The target is the quinol monooxygenase YgiN from Pseudomonas.

Target sequence: MSIDIVVFFSVSAANRVELGRHFSELAAHTLNEPGCQRFEVYEQSPEAGGFALVERWQDDSAISDHMGMPYTEHFIANAKHLIEHSEVHRLTSLTRD

Starting nanobody, numbered sequentially along the chain: QVQLQESGGGLVQAGGSLRLSCAASGRTDTIFAMGWFRQAPGKEREFVAAITIFDGKTNYADSVKGRFTISRDNAKNTVYLQMNSLKPEDTAVYYCAAVELYGLLGYDGYWGQGTQVTVSS

Structure prediction before any mutation:
């Protein structure tokens, strides 16, 4: 059964462009993972100032593989300090079979 | 919001064993990894062992490899640290830690209150 995840990230205005570049790079690599069914990055409105990451994974093992990829580790090492707060939600679709 | 509760610490002679437990409660379904850190008096907190929740992969500090084993009971949202062949240098406060996705264990996320392990010679 696939796993849906949404993560909200807050960021200061000063760090928004740099963080967005990191997200774009992460997404470009992540979409090639066999277990990745969705990996989309959204910028919130300028007033809200953050990002949303919308993910779908084949199973828990796919998530674990993703977290161990070199580009994911690079993101954590180099981009995480730009993030003020993150909020992770594991979801079940109300409308998808 | 995750709360971590350690138990199982105590006083033991060198060569002995202890098993630490850490029970997670609250919104635990986003926890990616749990583990143990320890802090001896006057020293910085150091990594001991970790387990990824999703696939059970483990990692250990070199100083405890072969002596300590981390495991998880998924039904109880609890991780265990079996500590065998204990040495006086293992004496420390042991802290349970947990982290959500994209977090770095030991730097982000949640901590327990700590449990004292004392190994006498």
């Amino acid at each position: 059964m696939s796993i849906d995840i949404v993560v909200f990230f807050s960021v200061s205005a000063a760090n928004r462009v740099e963080l967005g570049r990191h997200f774009s790079e992460l997404a470009a690599h992540t979409l090639n993972e066999p277990g990745c069914q969705r990996f989309e990055v959204y910028e919130q409105s300028p007033e809200a100032g953050g990002f949303a990451l919308v993910e779908r994974w084949q199973d828990d093992s796919a998530i674990s593989d993703h977290m161990g990829m070199p580009y994911t580790e690079h993101f954590i090492a180099n981009a995480k300090h730009l993030i003020e707060h993150s909020e992770v939600h594991r979801l079940t679709s109300l409308t998808r079979d | 919001q995750v709360q971590l509760q350690e138990s199982g610490g105590g006083l033991v002679q060198a060569g002995g064993s202890l098993r630490l437990s850490c029970a997670a409660s609250g919104r635990t379904d986003t926890i990616f990894a749990m583990g143990w850190f320890r802090q001896a008096p006057g020293k910085e907190r150091e990594f001991v062992a970790a387990i990824t929740i999703f696939d059970g992969k483990t990692n250990y500090a070199d100083s405890v490899k072969g002596r300590f084993t981390i495991s998880r009971d998924n039904a109880k949202n609890t991780v265990y640290l079996q500590m065998n062949s204990l040495k006086p240098e293992d004496t420390a406060v042991y802290y349970c830690a947990a982290v959500e996705l994209y977090g770095l264990l030991g730097y982000d996320g949640y901590w327990g209150q700590g449990t004292q392990v004392t190994v006498s010679s």

All structures and effects on binding described here come from computer prediction, and none from laboratory measurement.

The first round makes the substitution T30S in the binder's CDR1, where Thr30 rests against Val88 and His89 on a target strand. Predicted affinity comes out flat, so the starting design remains the incumbent, the best design so far. Ser30 keeps Val88 and gives up His89, which suggests that threonine's extra methyl group adds little.

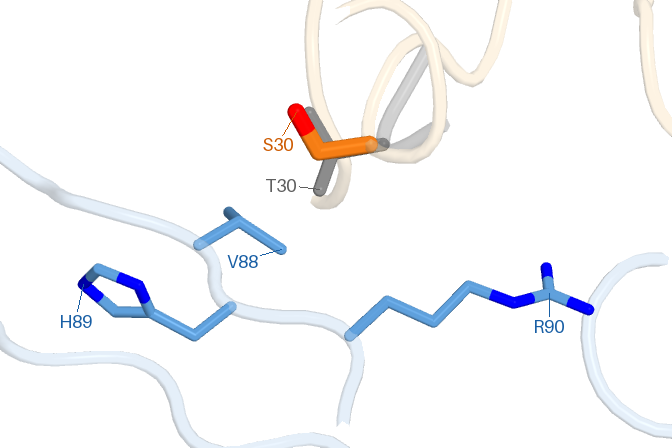
T30S near target Val88, His89 and Arg90, with the old side chain in gray, the new one in orange and target residues in blue. Each close-up shows one of several predicted models, with close polar atoms joined by dashes; the text follows the consensus of the predictions, so the two can differ.

Round two tries Y102N/D108T in CDR3. Tyr102 contacts target Val7, Leu53, Glu55, His66, Met67 and Thr72, hydrogen bonding to Glu55 and His66, while Asp108 forms a salt bridge with target Lys80. Checked in silico, the pair looks like a major downgrade and is dropped. The binder can no longer be placed reliably. Asparagine lacks the ring's bulk and reach, and threonine has no charge for Lys80, so either loss could be responsible.

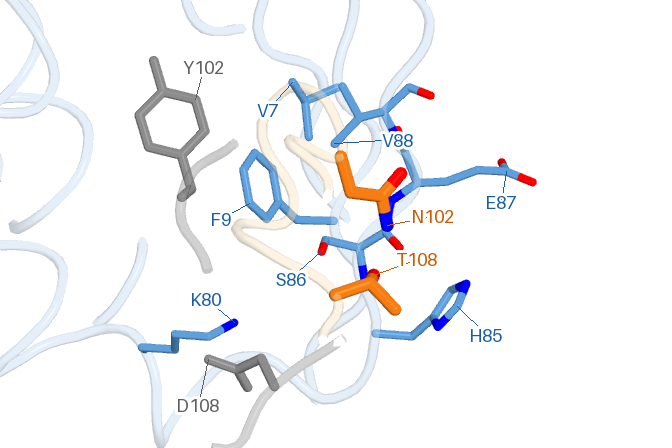
Y102N/D108T overlaid on the incumbent's pose, with target Val7, Phe9, Lys80 and Val88.

D29N/F54I/L104S changes all three loops. Asp29 lies against target Arg90, Phe54 covers target Asp60 and Ile63, and Leu104 grazes target Lys80. This variant is predicted to lose a great deal of affinity and is discarded. Its position on the target is uncertain, so there are no trustworthy contacts to show which substitution does the damage.

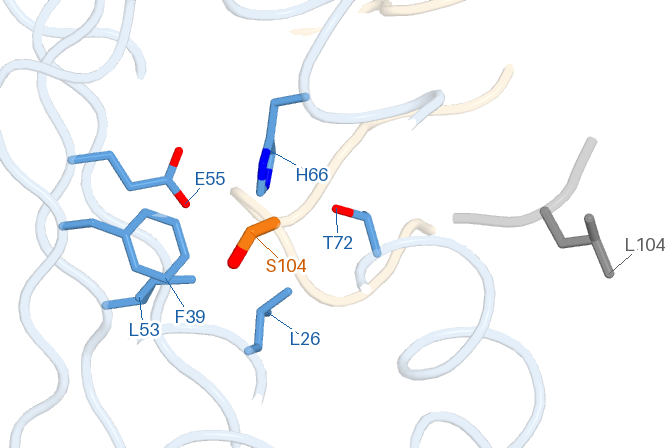
L104S overlaid on the incumbent's pose, with target Leu26, Phe39, Leu53, Glu55, His66 and Thr72.

Next comes Y107E, at a CDR3 tyrosine with no stable contact to the target. Predicted affinity goes up, and the variant becomes the incumbent. Glu107 forms a salt bridge with target Lys80, already the partner of binder Asp108, and binder Leu104 settles against target Ile76 and Lys80. A second carboxylate near the lysine plausibly helps seat this part of the loop.

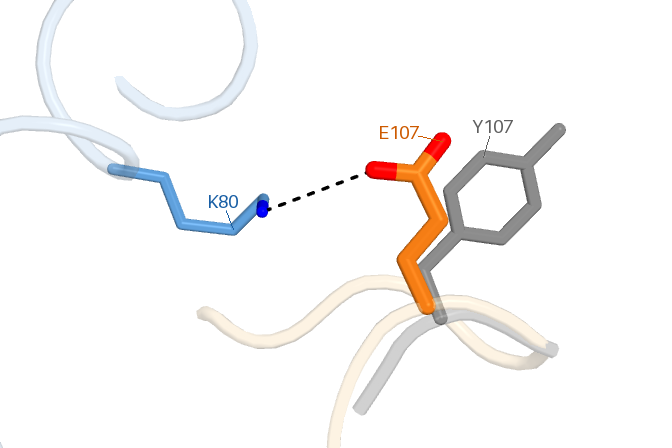
Y107E with target Lys80.

Round five tries F54V/L104R. Phe54 in CDR2 touches target Asp60 and Ile63, and Leu104 now touches target Ile76 and Lys80. In silico this looks like an upgrade, and both substitutions are carried forward. Val54 keeps only Asp60, while binder Phe32 picks up target Ile63 and Ser64. Arg104 stays against Ile76 and forms a salt bridge with target Glu73. Arginine suits a helix offering both a hydrophobic patch and an acid, although the gain could come from either substitution.

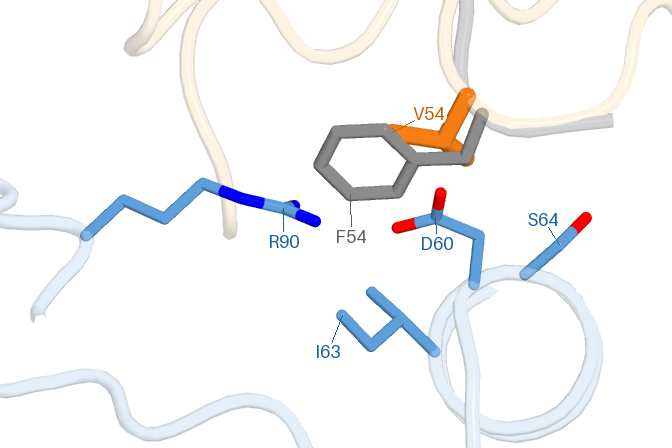
F54V with target Asp60, Ile63, Ser64 and Arg90.

L101P replaces a CDR3 leucine nestled among target Ile5, Met67 and Val88. The variant loses affinity heavily in the prediction, so leucine stays. Pro101 retains Met67 and Val88 but not Ile5, and the neighboring binder Tyr102 slips off target Val7. Proline restricts the backbone and removes its amide hydrogen, so a distorted loop may matter more than the missing contacts.

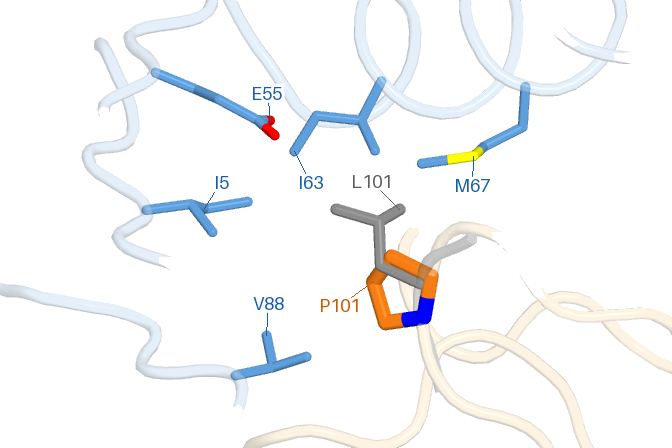
L101P with target Ile5, Glu55, Ile63, Met67 and Val88.

V54G removes the side chain of Val54, whose only target partner is Asp60. Computed affinity rises, making this the new incumbent. Gly54 only brushes Asp60, but binder Asp55 gains a contact with target Ser61, while binder Thr30 eases away from target Val88. Glycine's small size and flexibility probably let CDR2 sit better on the helix, and a hydrophobic group beside an aspartate may have offered little to begin with.

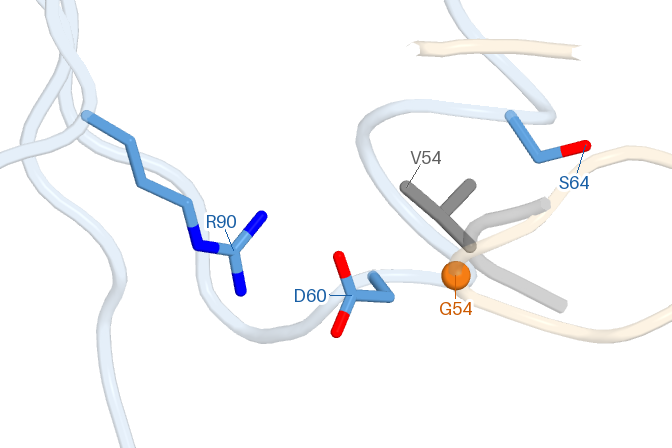
V54G with target Asp60, Ser64 and Arg90.

Round eight combines F32L/T52S/L101K. Phe32 in CDR1 spans target Ile63, Ser64 and Met67, Thr52 in CDR2 skims Ser64, and Leu101 touches target Ile5, Met67 and Val88. Checked in silico, the set looks like a severe downgrade and is rejected. Leu32 keeps Ile63 and Met67, and Ser52 hydrogen bonds to Ser64, while binder Asp55 loses its own bond to that serine. Lys101 leaves Met67 and Val88, touching target Ile5 and Trp57 and forming a salt bridge with target Glu55. Burying a charge in hydrophobic surroundings may cost more than the bridge repays, though three changes share this result.

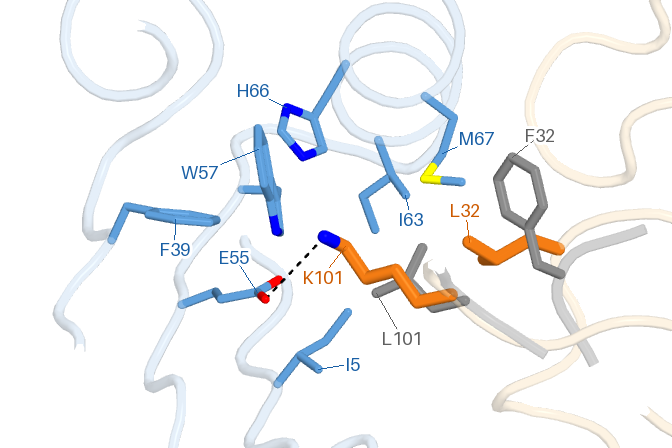
L101K and F32L with target Ile5, Glu55, Trp57, Ile63 and Met67.

D55M/E100Y follows. Asp55 in CDR2 touches target Asp60 and Ser61 and hydrogen bonds to Ser64, whereas Glu100 in CDR3 hardly reaches target Val88. The variant is predicted to lose much of its affinity and is set aside. Met55 finds no lasting partner, and Tyr100 only grazes target Ser86 and Val88. A new salt bridge from binder Arg27 to target Glu87 does not rescue it. Losing Asp55's polar fit to the helix is a likely cause, but it is not tested alone.

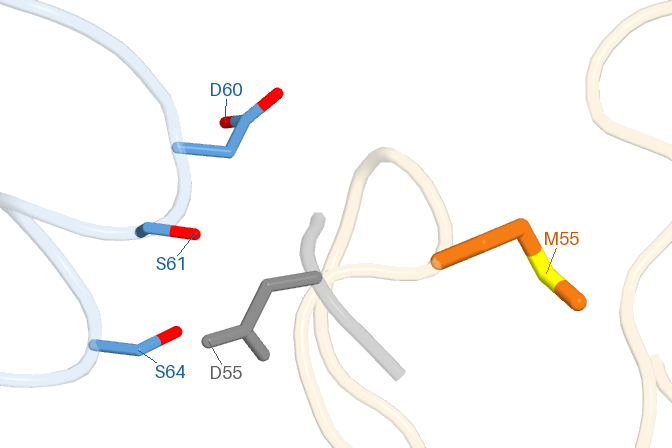
D55M with target Asp60, Ser61 and Ser64.

Round ten tries Y102H/D108S, replacing the tyrosine that bonds to target Glu55 and His66 and the aspartate paired with target Lys80. Predicted affinity falls sharply, and the incumbent stands. The model finds no dependable binding arrangement. Histidine is aromatic but shorter than tyrosine and may not reach the same partners, while serine gives up the charge.

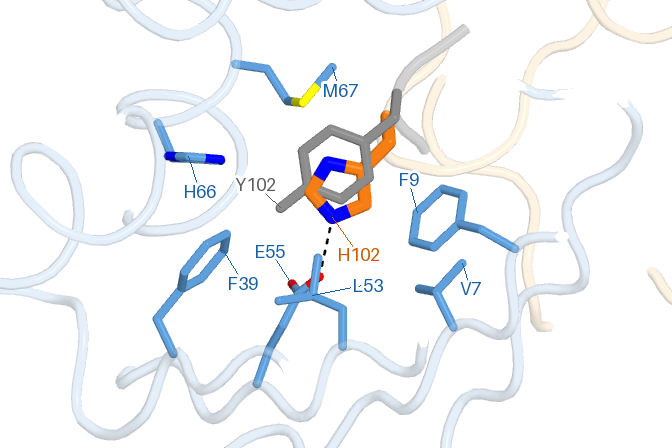
Y102H with target Val7, Leu53, Glu55, His66 and Met67.

D29Y/F32Y/R104F installs three aromatic residues. In the incumbent, Asp29 is at the fringe of target Arg90, Phe32 covers target Ile63, Ser64 and Met67, and Arg104 touches target Ile76 but no longer bridges to Glu73. In silico this looks like a downgrade, and it is not kept. Phe104 spreads over target Glu73, Ile76 and Ala77, but Tyr29 only skims target Val88, Tyr32 retains just Met67, and binder Leu101 loses Val88. Added contact on one helix apparently fails to offset a looser fit elsewhere.

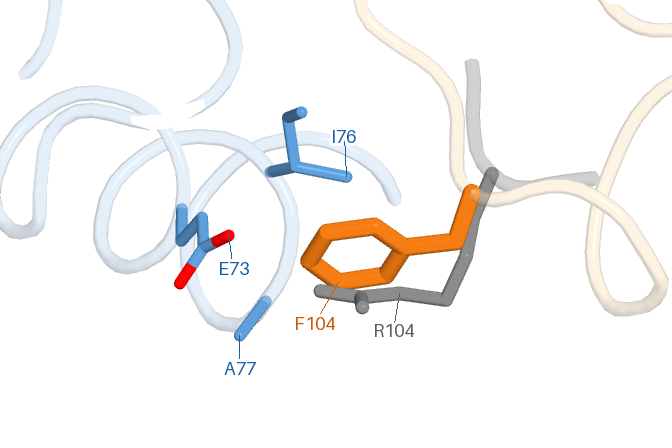
R104F with target Glu73, Ile76 and Ala77.

Round twelve brings T30S/K57R/E100L. All three old residues are peripheral, with Thr30 and Glu100 brushing target Val88 and Lys57 brushing target Ser64. The variant gains predicted affinity and takes over as the incumbent. Arg57 in CDR2 hydrogen bonds to both the side chain and backbone of target Ser61, lies along Ser64 and forms a salt bridge with target Asp65. Ser30 and Leu100 both settle against Val88, although binder Tyr102 loses target Val7. Arginine's branched tip can serve several polar partners at once, and leucine suits a valine better than glutamate does, so both may contribute.

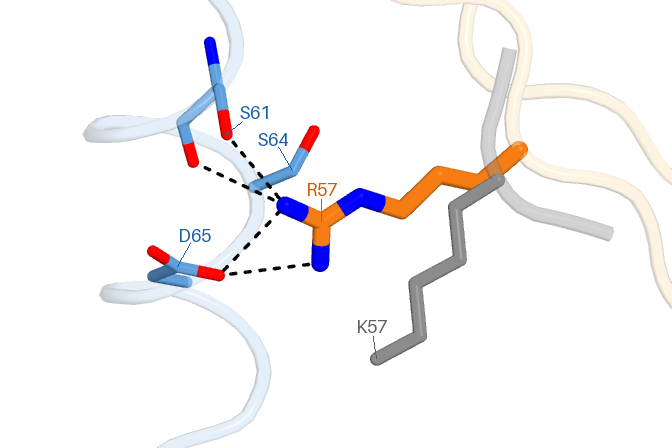
K57R with target Ser61, Ser64 and Asp65.

F32A/Y102W/D108V replaces Phe32 on target Ile63, Ser64 and Met67, Tyr102 with its bonds to target Glu55 and His66, and Asp108 beside target Lys80. Computed affinity drops steeply, and the variant is dropped. No reliable complex emerges. Alanine removes a ring, tryptophan adds bulk without tyrosine's hydroxyl, and valine cannot form a salt bridge, so any of them could be at fault.

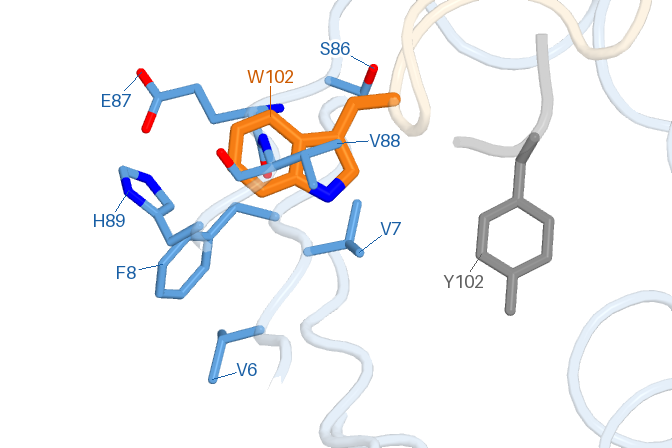
Y102W overlaid on the incumbent's pose, with target Val7, Phe8, Ser86 and Val88.

G54P changes the CDR2 glycine that lies just within reach of target Asp60. Checked in silico, it looks like a downgrade, so glycine stays. Pro54 makes fuller contact with Asp60, but binder Arg57 loses a hydrogen bond to target Ser61. Like the earlier comparison with valine, this suggests that position 54 matters more for the loop shape it allows than for what it touches.

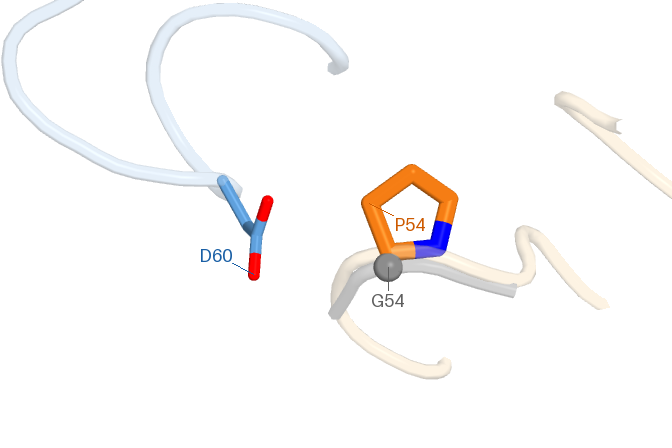
G54P with target Asp60.

Round fifteen tests F32L alone, at the ring spanning target Ile63, Ser64 and Met67. The variant is predicted to lose affinity and is not retained. Leu32 touches only Met67. Hydrophobic character alone seems insufficient here, and phenylalanine's broad, flat face probably covers the helix better.

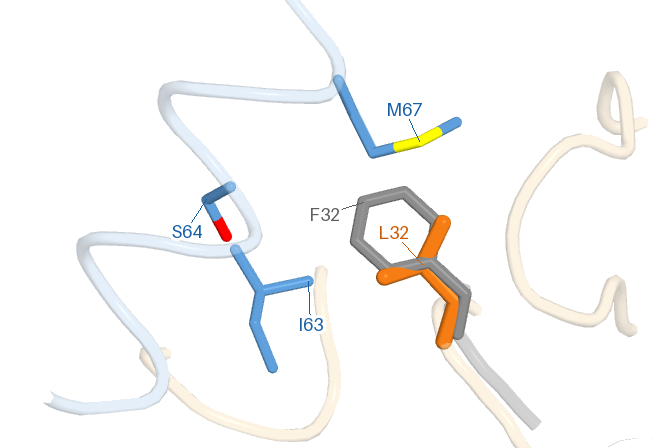
F32L with target Ile63, Ser64 and Met67.

R57I replaces the arginine that engages target Ser61, Ser64 and Asp65. Predicted affinity goes down, and the incumbent holds. Ile57 makes no persistent contact, as expected of a shorter, nonpolar side chain facing serines and an aspartate. This single change supports Arg57 as a real contributor to the modelled interface.

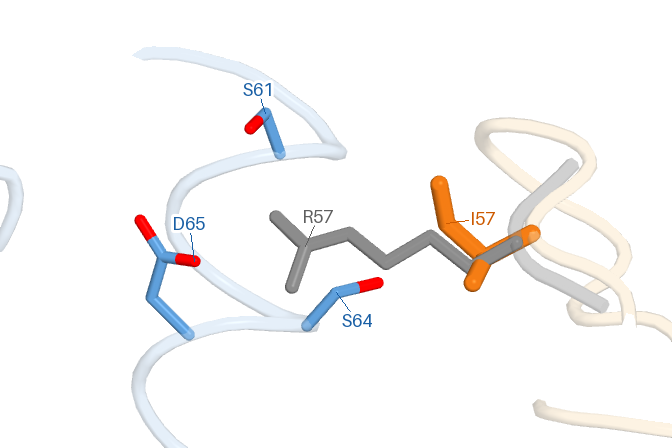
R57I with target Ser61, Ser64 and Asp65.

L101I swaps the leucine touching target Ile5, Met67 and Val88 for its isomer. In silico it looks like a wash, and Leu101 is kept. Ile101 holds Met67 and Val88 and lets go of Ile5. Proline lost that same contact and fared far worse, which strengthens the inference that its trouble lies in the backbone.

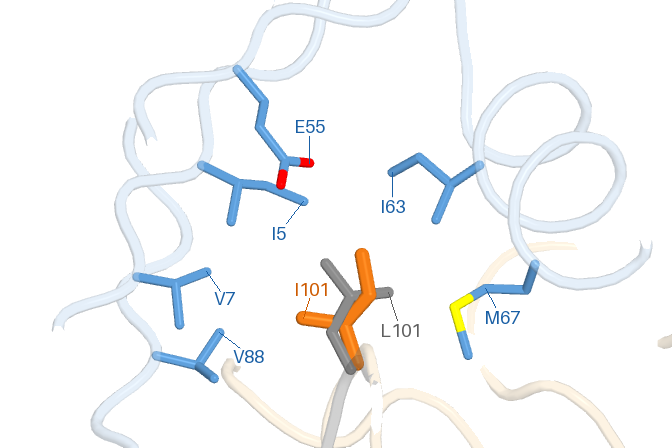
L101I with target Ile5, Met67 and Val88.

Round eighteen tries Y102M/E107F. Tyr102 contacts target Leu53, Met67 and Thr72 and bonds to Glu55 and His66, while Glu107 no longer shows a stable target contact. The variant suffers a large predicted loss of affinity and is rejected. Its placement on the target is unreliable even though binder Asp108 is intact. That points toward the missing tyrosine ring and hydroxyl, although E107F may share the blame.

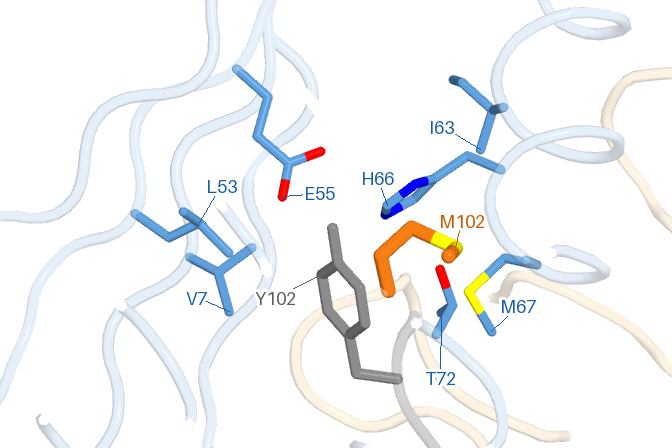
Y102M overlaid on the incumbent's pose, with target Leu53, Glu55, His66, Met67 and Thr72.

The best design overall is the one from round twelve, carrying T30S/F54G/K57R/E100L/L104R/Y107E. It is predicted to bind far better than the starting nanobody, with a confidently modelled interface.

Final sequence: QVQLQESGGGLVQAGGSLRLSCAASGRTDSIFAMGWFRQAPGKEREFVAAITIGDGRTNYADSVKGRFTISRDNAKNTVYLQMNSLKPEDTAVYYCAAVLLYGRLGEDGYWGQGTQVTVSS

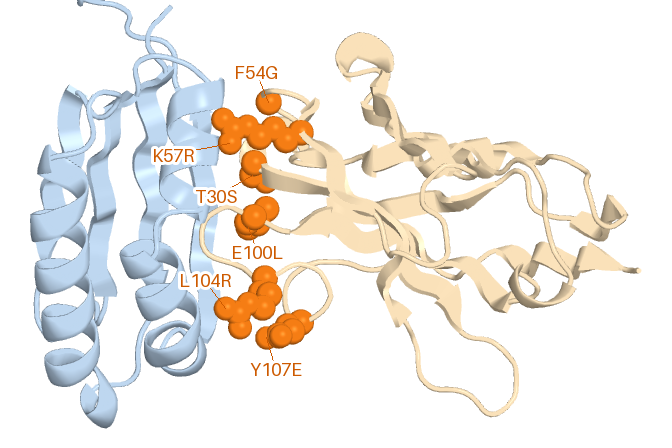
The final complex, with the target in pale blue, the binder in pale orange and the side chains that differ from the start as orange spheres.

Against this target, the predictions favor a tyrosine at binder position 102, reaching between strands and helices to bond with target Glu55 and His66. Every variant lacking it does far worse, though each also carries another substitution. Beside it, they favor leucine or isoleucine at 101 against target Met67 and Val88, and phenylalanine at 32 across target Ile63, Ser64 and Met67. Leu100 and Ser30 add contact with target Val88, although their individual value is unproven.

Around this core, the predictions favor matched polar groups: Asp55 for target Ser64, Arg57 for target Ser61 and Asp65, and acids at 107 and 108 near target Lys80, with only Asp108 keeping its salt bridge in the final model. Glycine at 54 appears to let CDR2 fit, and Arg104 rests on target Ile76. The changes to avoid are proline at 54 or 101, a smaller side chain at 32, a nonpolar one at 57, and probably a charge at 101 or a nonpolar residue at 55. A new contact appears worthwhile only when the neighboring residues keep their hold on the target.